# Fitting an antibody to a pufferfish S100 protein

This site posed a mixed chemical problem: greasy helical side chains, which favor burial, lay beside acidic ones, which are costly to bury without a polar partner. The target was an S100/CaBP-9k-type calcium-binding protein from pufferfish (Tetraodontidae), and the binder was an antibody Fv. None of these antibodies was made or assayed; all structures and binding effects were computed.

Target sequence: MEQPSALEGAMMLLMGVFNKYAGTDERKDTLSKAEVKTLVEKEFPHFLQLGDKKEVEAMLMELMSQGDQEVDFCQFMCQVATLTIIGKAIFEQLEACPQ

Starting antibody: VH: EVQLQQSGAELVRAGSSVKMSCKASGYTFTDYNMNWVKQRPGQGLEWIGYIDPEDGSTKYNEKFKGKTTLTVDKSSSTAYMQLRSLTSEDSAVYFCARTLKIFKEIIFGYWGQGTTLTVSS VL: DIQMTQTTSSLSASLGDRVTISCRASQDIKLLLNWYQQKPDGTVKLLIYYALIRHSGVPSRFSGSGSGTDYSLTISNLEQEDIATYFCQQNLRLPPTFGGGTKLEIK

The predicted pose of the binder on its target:
Amino acid sequence: MEQPSALEGAMMLLMGVFNKYAGTDERKDTLSKAEVKTLVEKEFPHFLQLGDKKEVEAMLMELMSQGDQEVDFCQFMCQVATLTIIGKAIFEQLEACPQ
Amino acid sequence: EVQLQQSGAELVRAGSSVKMSCKASGYTFTDYNMNWVKQRPGQGLEWIGYIDPEDGSTKYNEKFKGKTTLTVDKSSSTAYMQLRSLTSEDSAVYFCARTLKIFKEIIFGYWGQGTTLTVSS
Amino acid sequence: DIQMTQTTSSLSASLGDRVTISCRASQDIKLLLNWYQQKPDGTVKLLIYYALIRHSGVPSRFSGSGSGTDYSLTISNLEQEDIATYFCQQNLRLPPTFGGGTKLEIK
Repeated sequence: MEQPSALEGAMMLLMGVFNKYAGTDERKDTLSKAEVKTLVEKEFPHFLQLGDKKEVEAMLMELMSQGDQEVDFCQFMCQVATLTIIGKAIFEQLEACPQ
Repeated sequence: EVQLQQSGAELVRAGSSVKMSCKASGYTFTDYNMNWVKQRPGQGLEWIGYIDPEDGSTKYNEKFKGKTTLTVDKSSSTAYMQLRSLTSEDSAVYFCARTLKIFKEIIFGYWGQGTTLTVSS
Repeated sequence: DIQMTQTTSSLSASLGDRVTISCRASQDIKLLLNWYQQKPDGTVKLLIYYALIRHSGVPSRFSGSGSGTDYSLTISNLEQEDIATYFCQQNLRLPPTFGGGTKLEIK
């Protein structure tokens, strides 16, 4: 079997990241708020260093969680897409006017 | 927690100068730029500029260059804005505001209560 | 400078209503838009940043949407405390600029 494409690989990584933190027991296919917090802390270490850690963490938690509700994979993918769109806009701004 | 306490209302004559203050608490004063925003009655908000309390460097909206001077006193965690050559168009509420520190964009996360300036002829 | 336009200067609505406030930029601002609430006593608070993200302590009945040049703030289940003027602000380029505001009143 040939290697997956870059896009296919990115999709597989996103599934893997979700599965790593969801359902710490085998039957749970959702992220609790606590599991989202762990995911944010471990999977966004460089984002947490870009500004004030508490304010960046609050931003990521507001985006990546659904209040006290569990987050399923569909919601997770929507949240990742939103963060990627915001990040792309910010990264392009930084490249155009580096400080 | 984060609080910005502004100085009281001012009534001043046209042609004079005024200096108003914004005392910060609940955070490390030198870690965040202090911004100033003008609101005239019945009008929107206009950004005046900011000052970096660490080194005193400033950035002004071109519209307010020459009208305003921003300074800080690190020891009292207080920012100041001076307006010179006052006219009736300077009559407004003036806010100090601190940004969030997420990336480098200007997001006014915390606001002072505002200082009302009335310029009499 | 990027011009921000809030065409509706005032709105009347009833308690419990869903209200949408619009904001349009003179160019694509790439989600770099913030919403502020100014209460009748003059106090100002940040509601939404990056067009979509609620600031800490903002009730979930506030949400932001939009892209490109067109953005909206939605208030669901309107409450008495939501009487205020709402401003949008872009932070793509200096100077950051604000819309003219939309005053929300309860019938």

Numbering is sequential along each chain. Each variant was built on and compared with the parent sequence, meaning the best design up to that point.

## 1. Heavy p.Glu105Ser

Heavy Glu105, in CDR-H3, rested against target Ile90. Serine brought a predicted gain and was kept. It only grazed Ile90, while new contacts included heavy Phe103 with target Phe47. Removing a carboxylate from a hydrophobic surface probably helped.

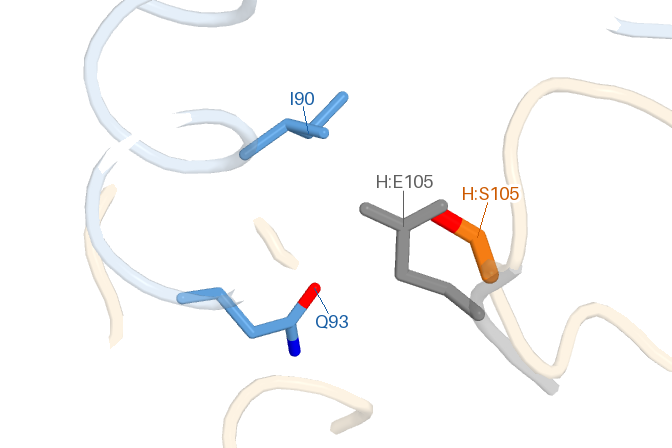
Heavy p.Glu105Ser near target Ile90 and Gln93, with the old side chain gray, the new one orange and target residues blue. Dashes in these pictures mark polar contacts in a single prediction; the text follows the consensus of the predictions, so the two can differ.

## 2. Heavy p.Leu100Tyr + light p.Asn91Leu

Heavy Leu100 lay against target Glu55, and light Asn91, in CDR-L3, made a backbone hydrogen bond to target Gln93. The predicted effect was strongly negative, so both mutations were dropped. No reliable binding arrangement emerged. Tyrosine may have crowded CDR-H3, but neither mutation was tried alone.

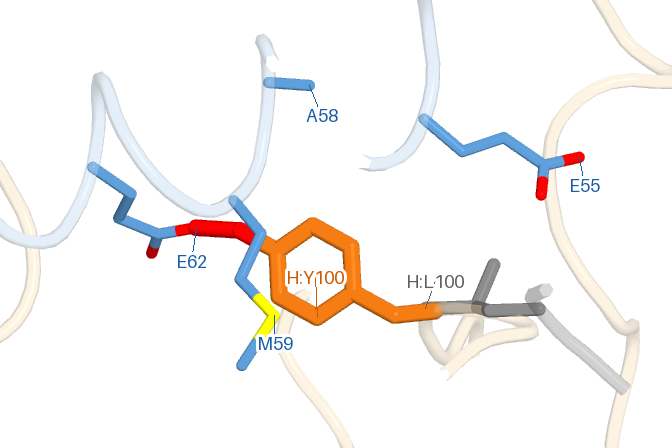
Heavy p.Leu100Tyr with target Glu55, Ala58, Met59 and Glu62.

## 3. Heavy p.Phe108Met + light p.Lys30Ser

Heavy Phe108 had no stable target contact; light Lys30, in CDR-L1, touched target Ala89 and formed a salt bridge with target Glu92. The pair gave a predicted gain and entered the parent sequence. Methionine also lacked stable contact and serine only brushed the helix, but light Leu32 reached target Ile86. Better hydrophobic packing may have outweighed the lost salt bridge.

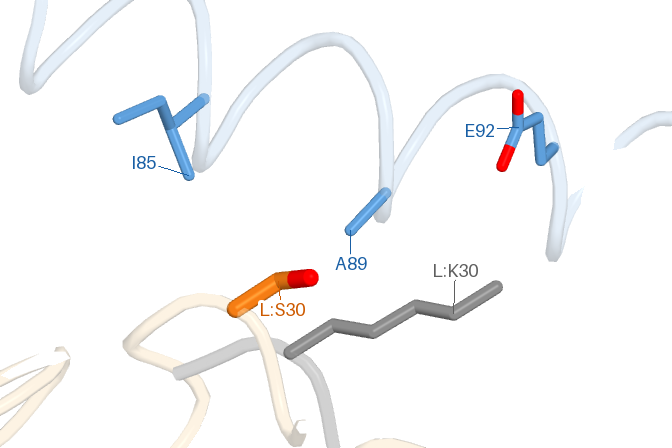
Light p.Lys30Ser beside target Ile85, Ala89 and Glu92.

## 4. Heavy p.Phe103Leu + heavy p.Gly109Ala + light p.Ser30Lys + light p.Asn91Ser

Heavy Phe103 contacted target Leu50, Met59 and Ile90 and bonded to Leu50 backbone to backbone. Heavy Gly109 lacked steady contact, light Ser30 skimmed the target, and light Asn91 bonded to target Gln93.

A predicted loss followed, and the set was discarded. Heavy Leu103 retained only Ile90, although light Lys30 regained its salt bridge and light Ser91 kept the backbone bond. Losing the broad aromatic ring was a plausible cause, though not isolated.

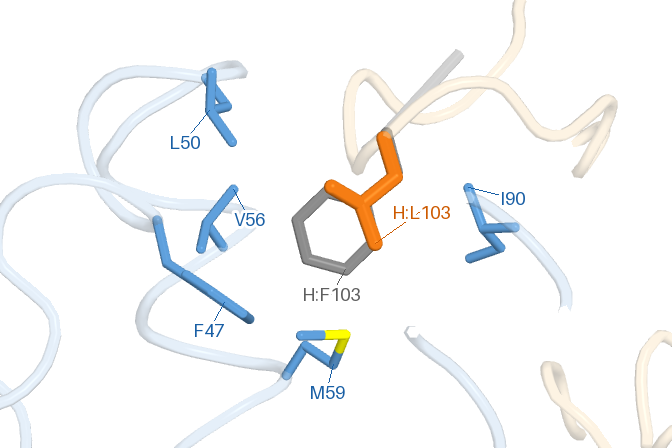
Heavy p.Phe103Leu among target Phe47, Leu50, Val56, Met59 and Ile90.

## 5. Heavy p.Lys101Thr + light p.Tyr50Met

Heavy Lys101 lay along target Gly51 and Asp52, with backbone hydrogen bonds to target Asp52 and Glu55. Light Tyr50, in CDR-L2, covered target Ile86 and Ile90. The variant was rejected with a large predicted loss. The complex could not be modelled with confidence. Branched threonine might have distorted the loop, or methionine might have replaced the ring poorly.

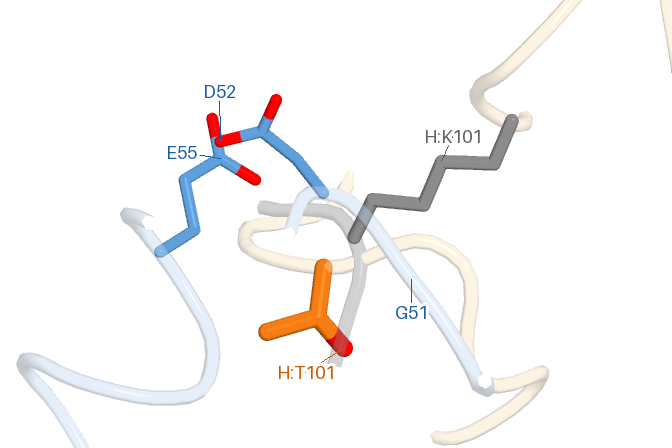
Heavy p.Lys101Thr near target Gly51, Asp52 and Glu55.

## 6. Heavy p.Lys101Pro

Here heavy Lys101, with its backbone bonds to target Asp52 and Glu55, changed alone. The predicted effect was negative, and lysine stayed. Proline touched both residues but bonded to neither, and its neighbors lost packing contacts. Its missing amide hydrogen and rigid ring likely disrupted the backbone pairing.

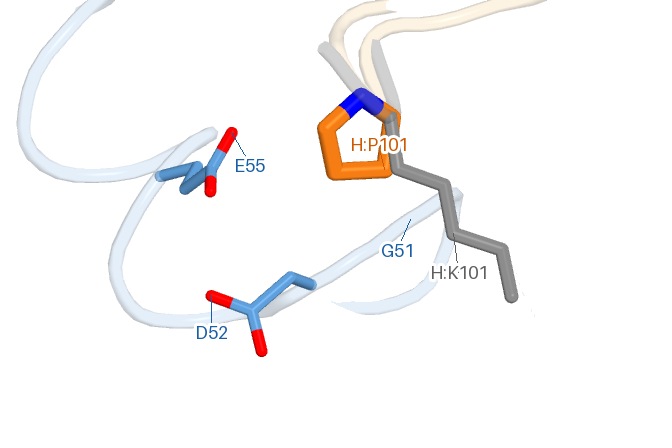
Heavy p.Lys101Pro against target Gly51, Asp52 and Glu55.

## 7. Heavy p.Lys101Arg + light p.Asn91Ile

Heavy Lys101 held the target loop around Asp52, while light Asn91 bonded to target Gln93. Together the mutations produced a predicted gain and were carried forward. Both new residues repeated the old contacts, which therefore did not explain the result. Arginine may have suited the acidic surroundings, or isoleucine may have steadied CDR-L3.

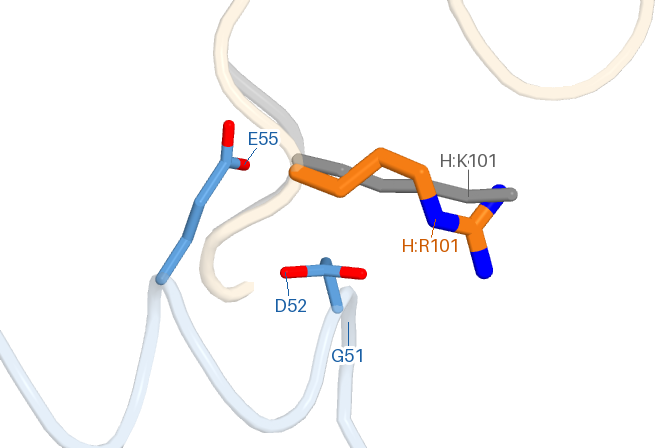
Heavy p.Lys101Arg alongside target Gly51, Asp52 and Glu55.

## 8. Heavy p.Asn33Asp + heavy p.Asp52Asn + heavy p.Lys104Gly + heavy p.Gly109Ala

Among these heavy CDR residues, Lys104 grazed target Leu94 and the others had no lasting contact. The predicted effect was positive, and all four were adopted. None of the replacements engaged the target steadily, but heavy Tyr32 gained packing and a hydrogen bond with target Glu55. That suggested an indirect adjustment of the loops, attributable to no single mutation.

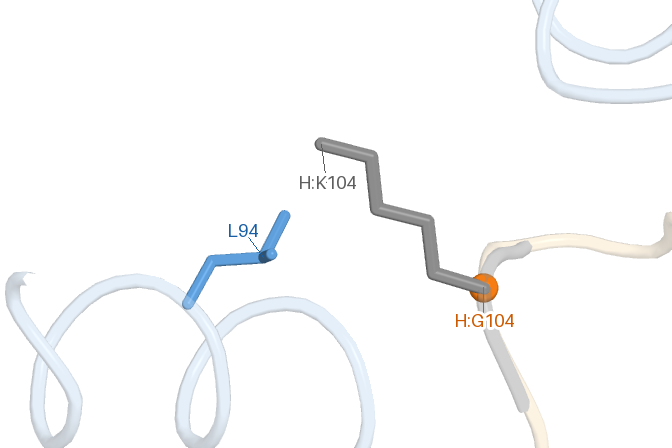
Heavy p.Lys104Gly near target Leu94.

## 9. Light p.Arg54His

Light Arg54, in CDR-L2, formed a salt bridge with target Glu62. Predicted binding was essentially unchanged, and arginine remained. Histidine leaned on Glu62 and hydrogen-bonded to it, apparently compensating for the ion pair.

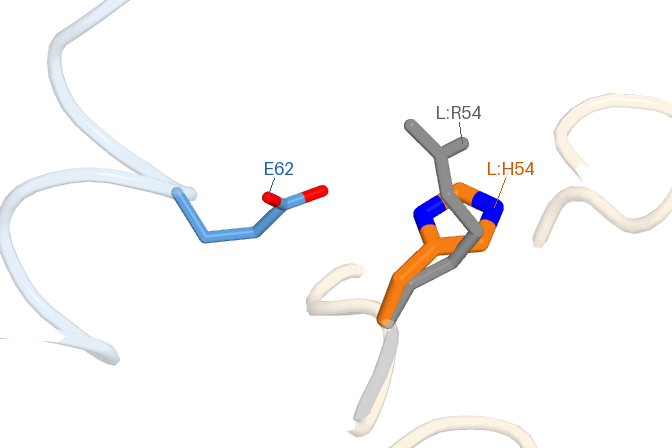
Light p.Arg54His beside target Glu62.

## 10. Heavy p.Ser105Gly

Heavy Ser105 made only glancing contact with target Ile90. Removing its side chain caused a predicted loss, so serine stayed. Glycine skimmed target Ile90 and Gln93. Despite some new packing, hydrogen bonds disappeared between heavy Phe103 and target Leu50 and between heavy Tyr32 and target Glu55. Added flexibility may have unsettled CDR-H3.

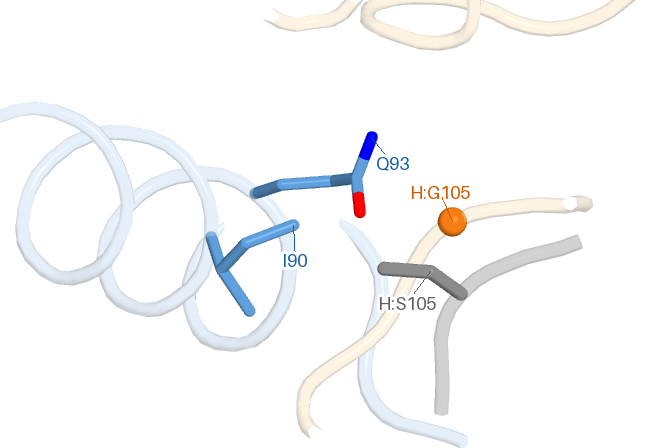
Heavy p.Ser105Gly with target Ile90 and Gln93.

## 11. Heavy p.Arg98Asn + heavy p.Phe103Trp + heavy p.Ser105Tyr + light p.Ser30Val

Heavy Arg98 formed a salt bridge with target Glu55, heavy Phe103 sat in the target's hydrophobic cluster, and both serines made marginal contacts. A large predicted loss ruled the variant out. It yielded no trustworthy structure, so crowding by the larger rings and loss of the charge pair remained guesses.

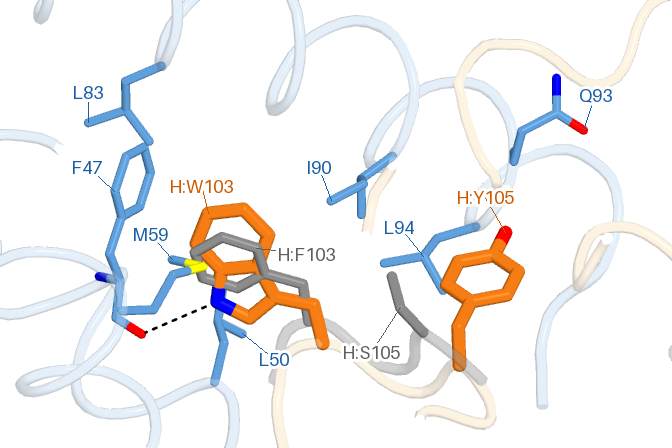
Heavy p.Phe103Trp + heavy p.Ser105Tyr amid target residues including Phe47, Leu50, Met59 and Ile90.

## 12. Heavy p.Arg101Lys + heavy p.Ser105Lys + light p.Ser30Lys + light p.Ile91Ser

Heavy Arg101 paired with the target loop, light Ile91 bonded to target Gln93, and the serines just reached the target. The predicted effect was sharply negative, leaving the parent sequence intact.

Heavy Lys101 preserved the loop contacts, heavy Lys105 hydrogen-bonded to Gln93, and light Lys30 touched target Ala89, but light Ser91 disengaged. Light Leu32 lost target Ile86, as in variant 4, which shared both light mutations. Poorer seating of the light chain may have contributed.

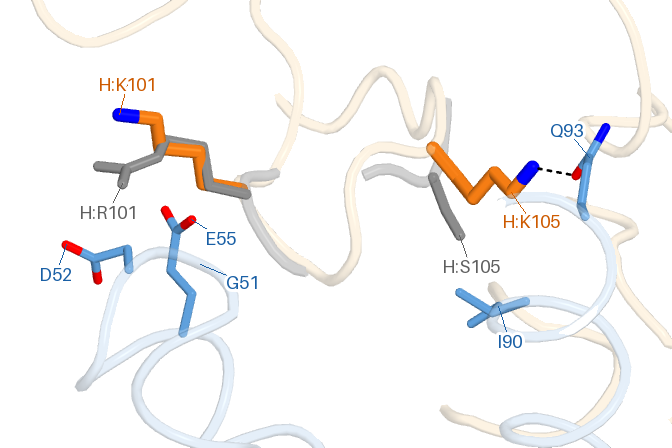
Heavy p.Arg101Lys + heavy p.Ser105Lys with target Gly51, Asp52, Glu55, Ile90 and Gln93.

## 13. Light p.Tyr50Phe

Light Tyr50 rested on target Ile86. The predicted effect was neutral, and tyrosine was retained. Phenylalanine contacted target Met59 as well as Ile86, suggesting that the ring sufficed without its hydroxyl.

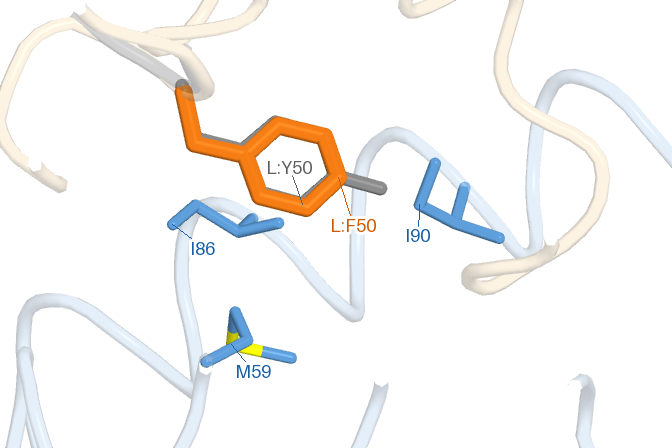
Light p.Tyr50Phe near target Met59, Ile86 and Ile90.

## 14. Light p.Tyr49Phe

Light Tyr49, a framework residue, lay against target Met59. Neither a clear gain nor a clear loss was predicted, and the mutation was not kept. Phenylalanine made the same contact, so this hydroxyl also seemed dispensable.

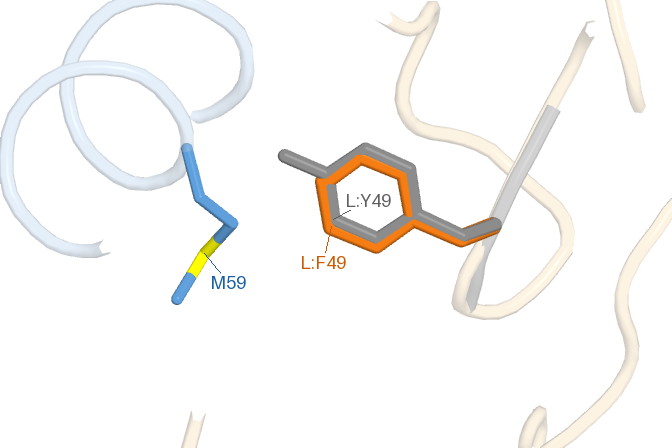
Light p.Tyr49Phe beside target Met59.

## 15. Heavy p.Arg101Leu + light p.Ile53Tyr

Heavy Arg101 made backbone bonds to target Asp52 and Glu55; light Ile53 touched target Met59, Glu62 and Leu63. The predicted loss was large, and both mutations were discarded. Leucine gave up those bonds and moved onto Met59, which tyrosine no longer touched, while heavy Ile102 paired with the backbone of target Leu50. A hydrophobic residue may have pulled CDR-H3 out of position, though tyrosine could also have contributed.

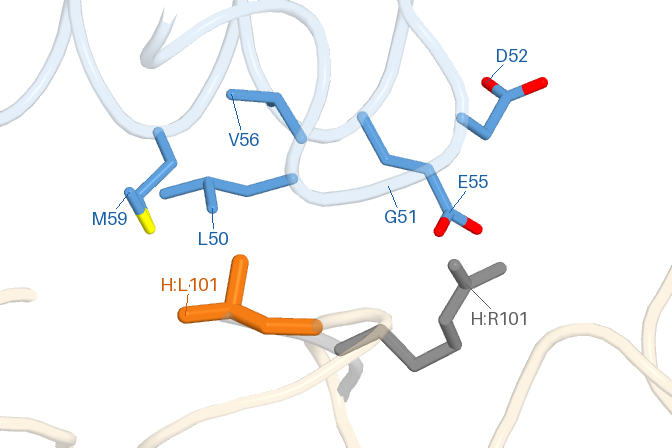
Heavy p.Arg101Leu with target Leu50, Gly51, Asp52, Glu55, Val56 and Met59.

## 16. Heavy p.Tyr32Arg + light p.Leu92Arg

Heavy Tyr32, in CDR-H1, touched and hydrogen-bonded to target Glu55; light Leu92 made a backbone bond to target Gln93. Predicted binding hardly moved, and the parent sequence stood. Heavy Arg32 formed salt bridges with target Asp52 and Glu55. Light Arg92 kept the backbone bond, touched target Ala89 and paired with target Glu92. The cost of stripping water from these charges may have cancelled their attraction.

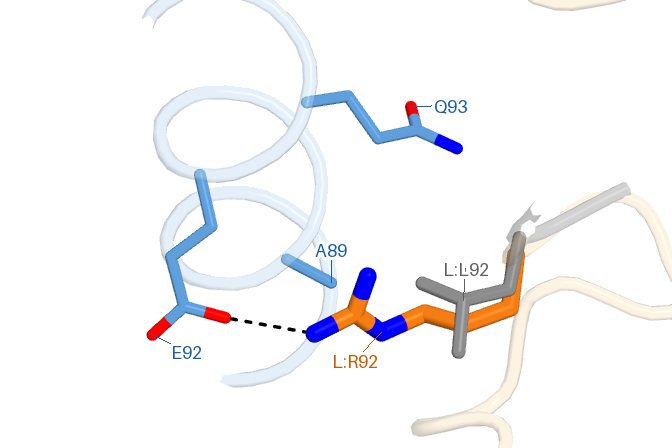
Light p.Leu92Arg near target Ala89, Glu92 and Gln93.

## What this target wants from a binder

Variant 8 was the best design, combining the mutations of variants 1, 3, 7 and 8 for a large predicted gain over the start, with a confidently modelled interface.

Final antibody: VH: EVQLQQSGAELVRAGSSVKMSCKASGYTFTDYDMNWVKQRPGQGLEWIGYINPEDGSTKYNEKFKGKTTLTVDKSSSTAYMQLRSLTSEDSAVYFCARTLRIFGSIIMAYWGQGTTLTVSS VL: DIQMTQTTSSLSASLGDRVTISCRASQDISLLLNWYQQKPDGTVKLLIYYALIRHSGVPSRFSGSGSGTDYSLTISNLEQEDIATYFCQQILRLPPTFGGGTKLEIK

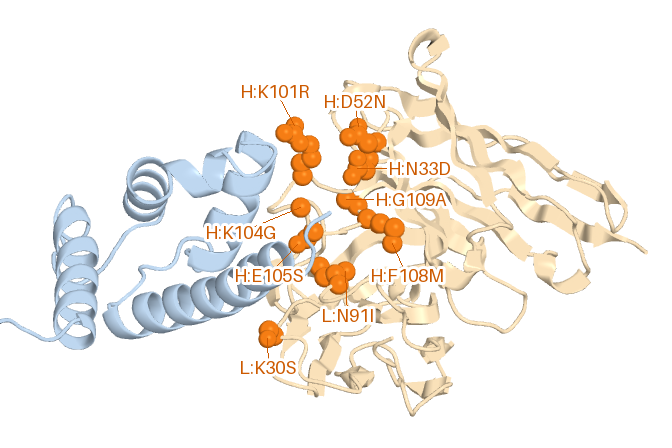
The whole final complex, with the target pale blue, the antibody pale orange and side chains differing from the start as orange spheres.

The predictions favor a hydrophobic center, with heavy Phe103 among target Phe47, Leu50, Val56, Met59 and Ile90, and heavy Ile102 alongside. Light Leu31, Leu32 and Ile53 extend that cover across the helices, with tyrosine or phenylalanine at light 49 and 50.

At the acidic edge, they favor a long, positive side chain at heavy 101, its backbone paired with target Asp52, while heavy Arg98 and Tyr32 engage target Glu55. Arginine or histidine at light 54 serves target Glu62, and light 91 and 92 hold target Gln93 through backbone bonds. Serine is preferred at heavy 105 and, less certainly, at light 30.

The predictions disfavor proline at heavy 101 and glycine or glutamate at heavy 105. Combined mutations also cast doubt on replacing heavy Phe103, removing the charge at heavy 101 or enlarging heavy 105. Additional salt bridges did not in themselves bring a predicted gain.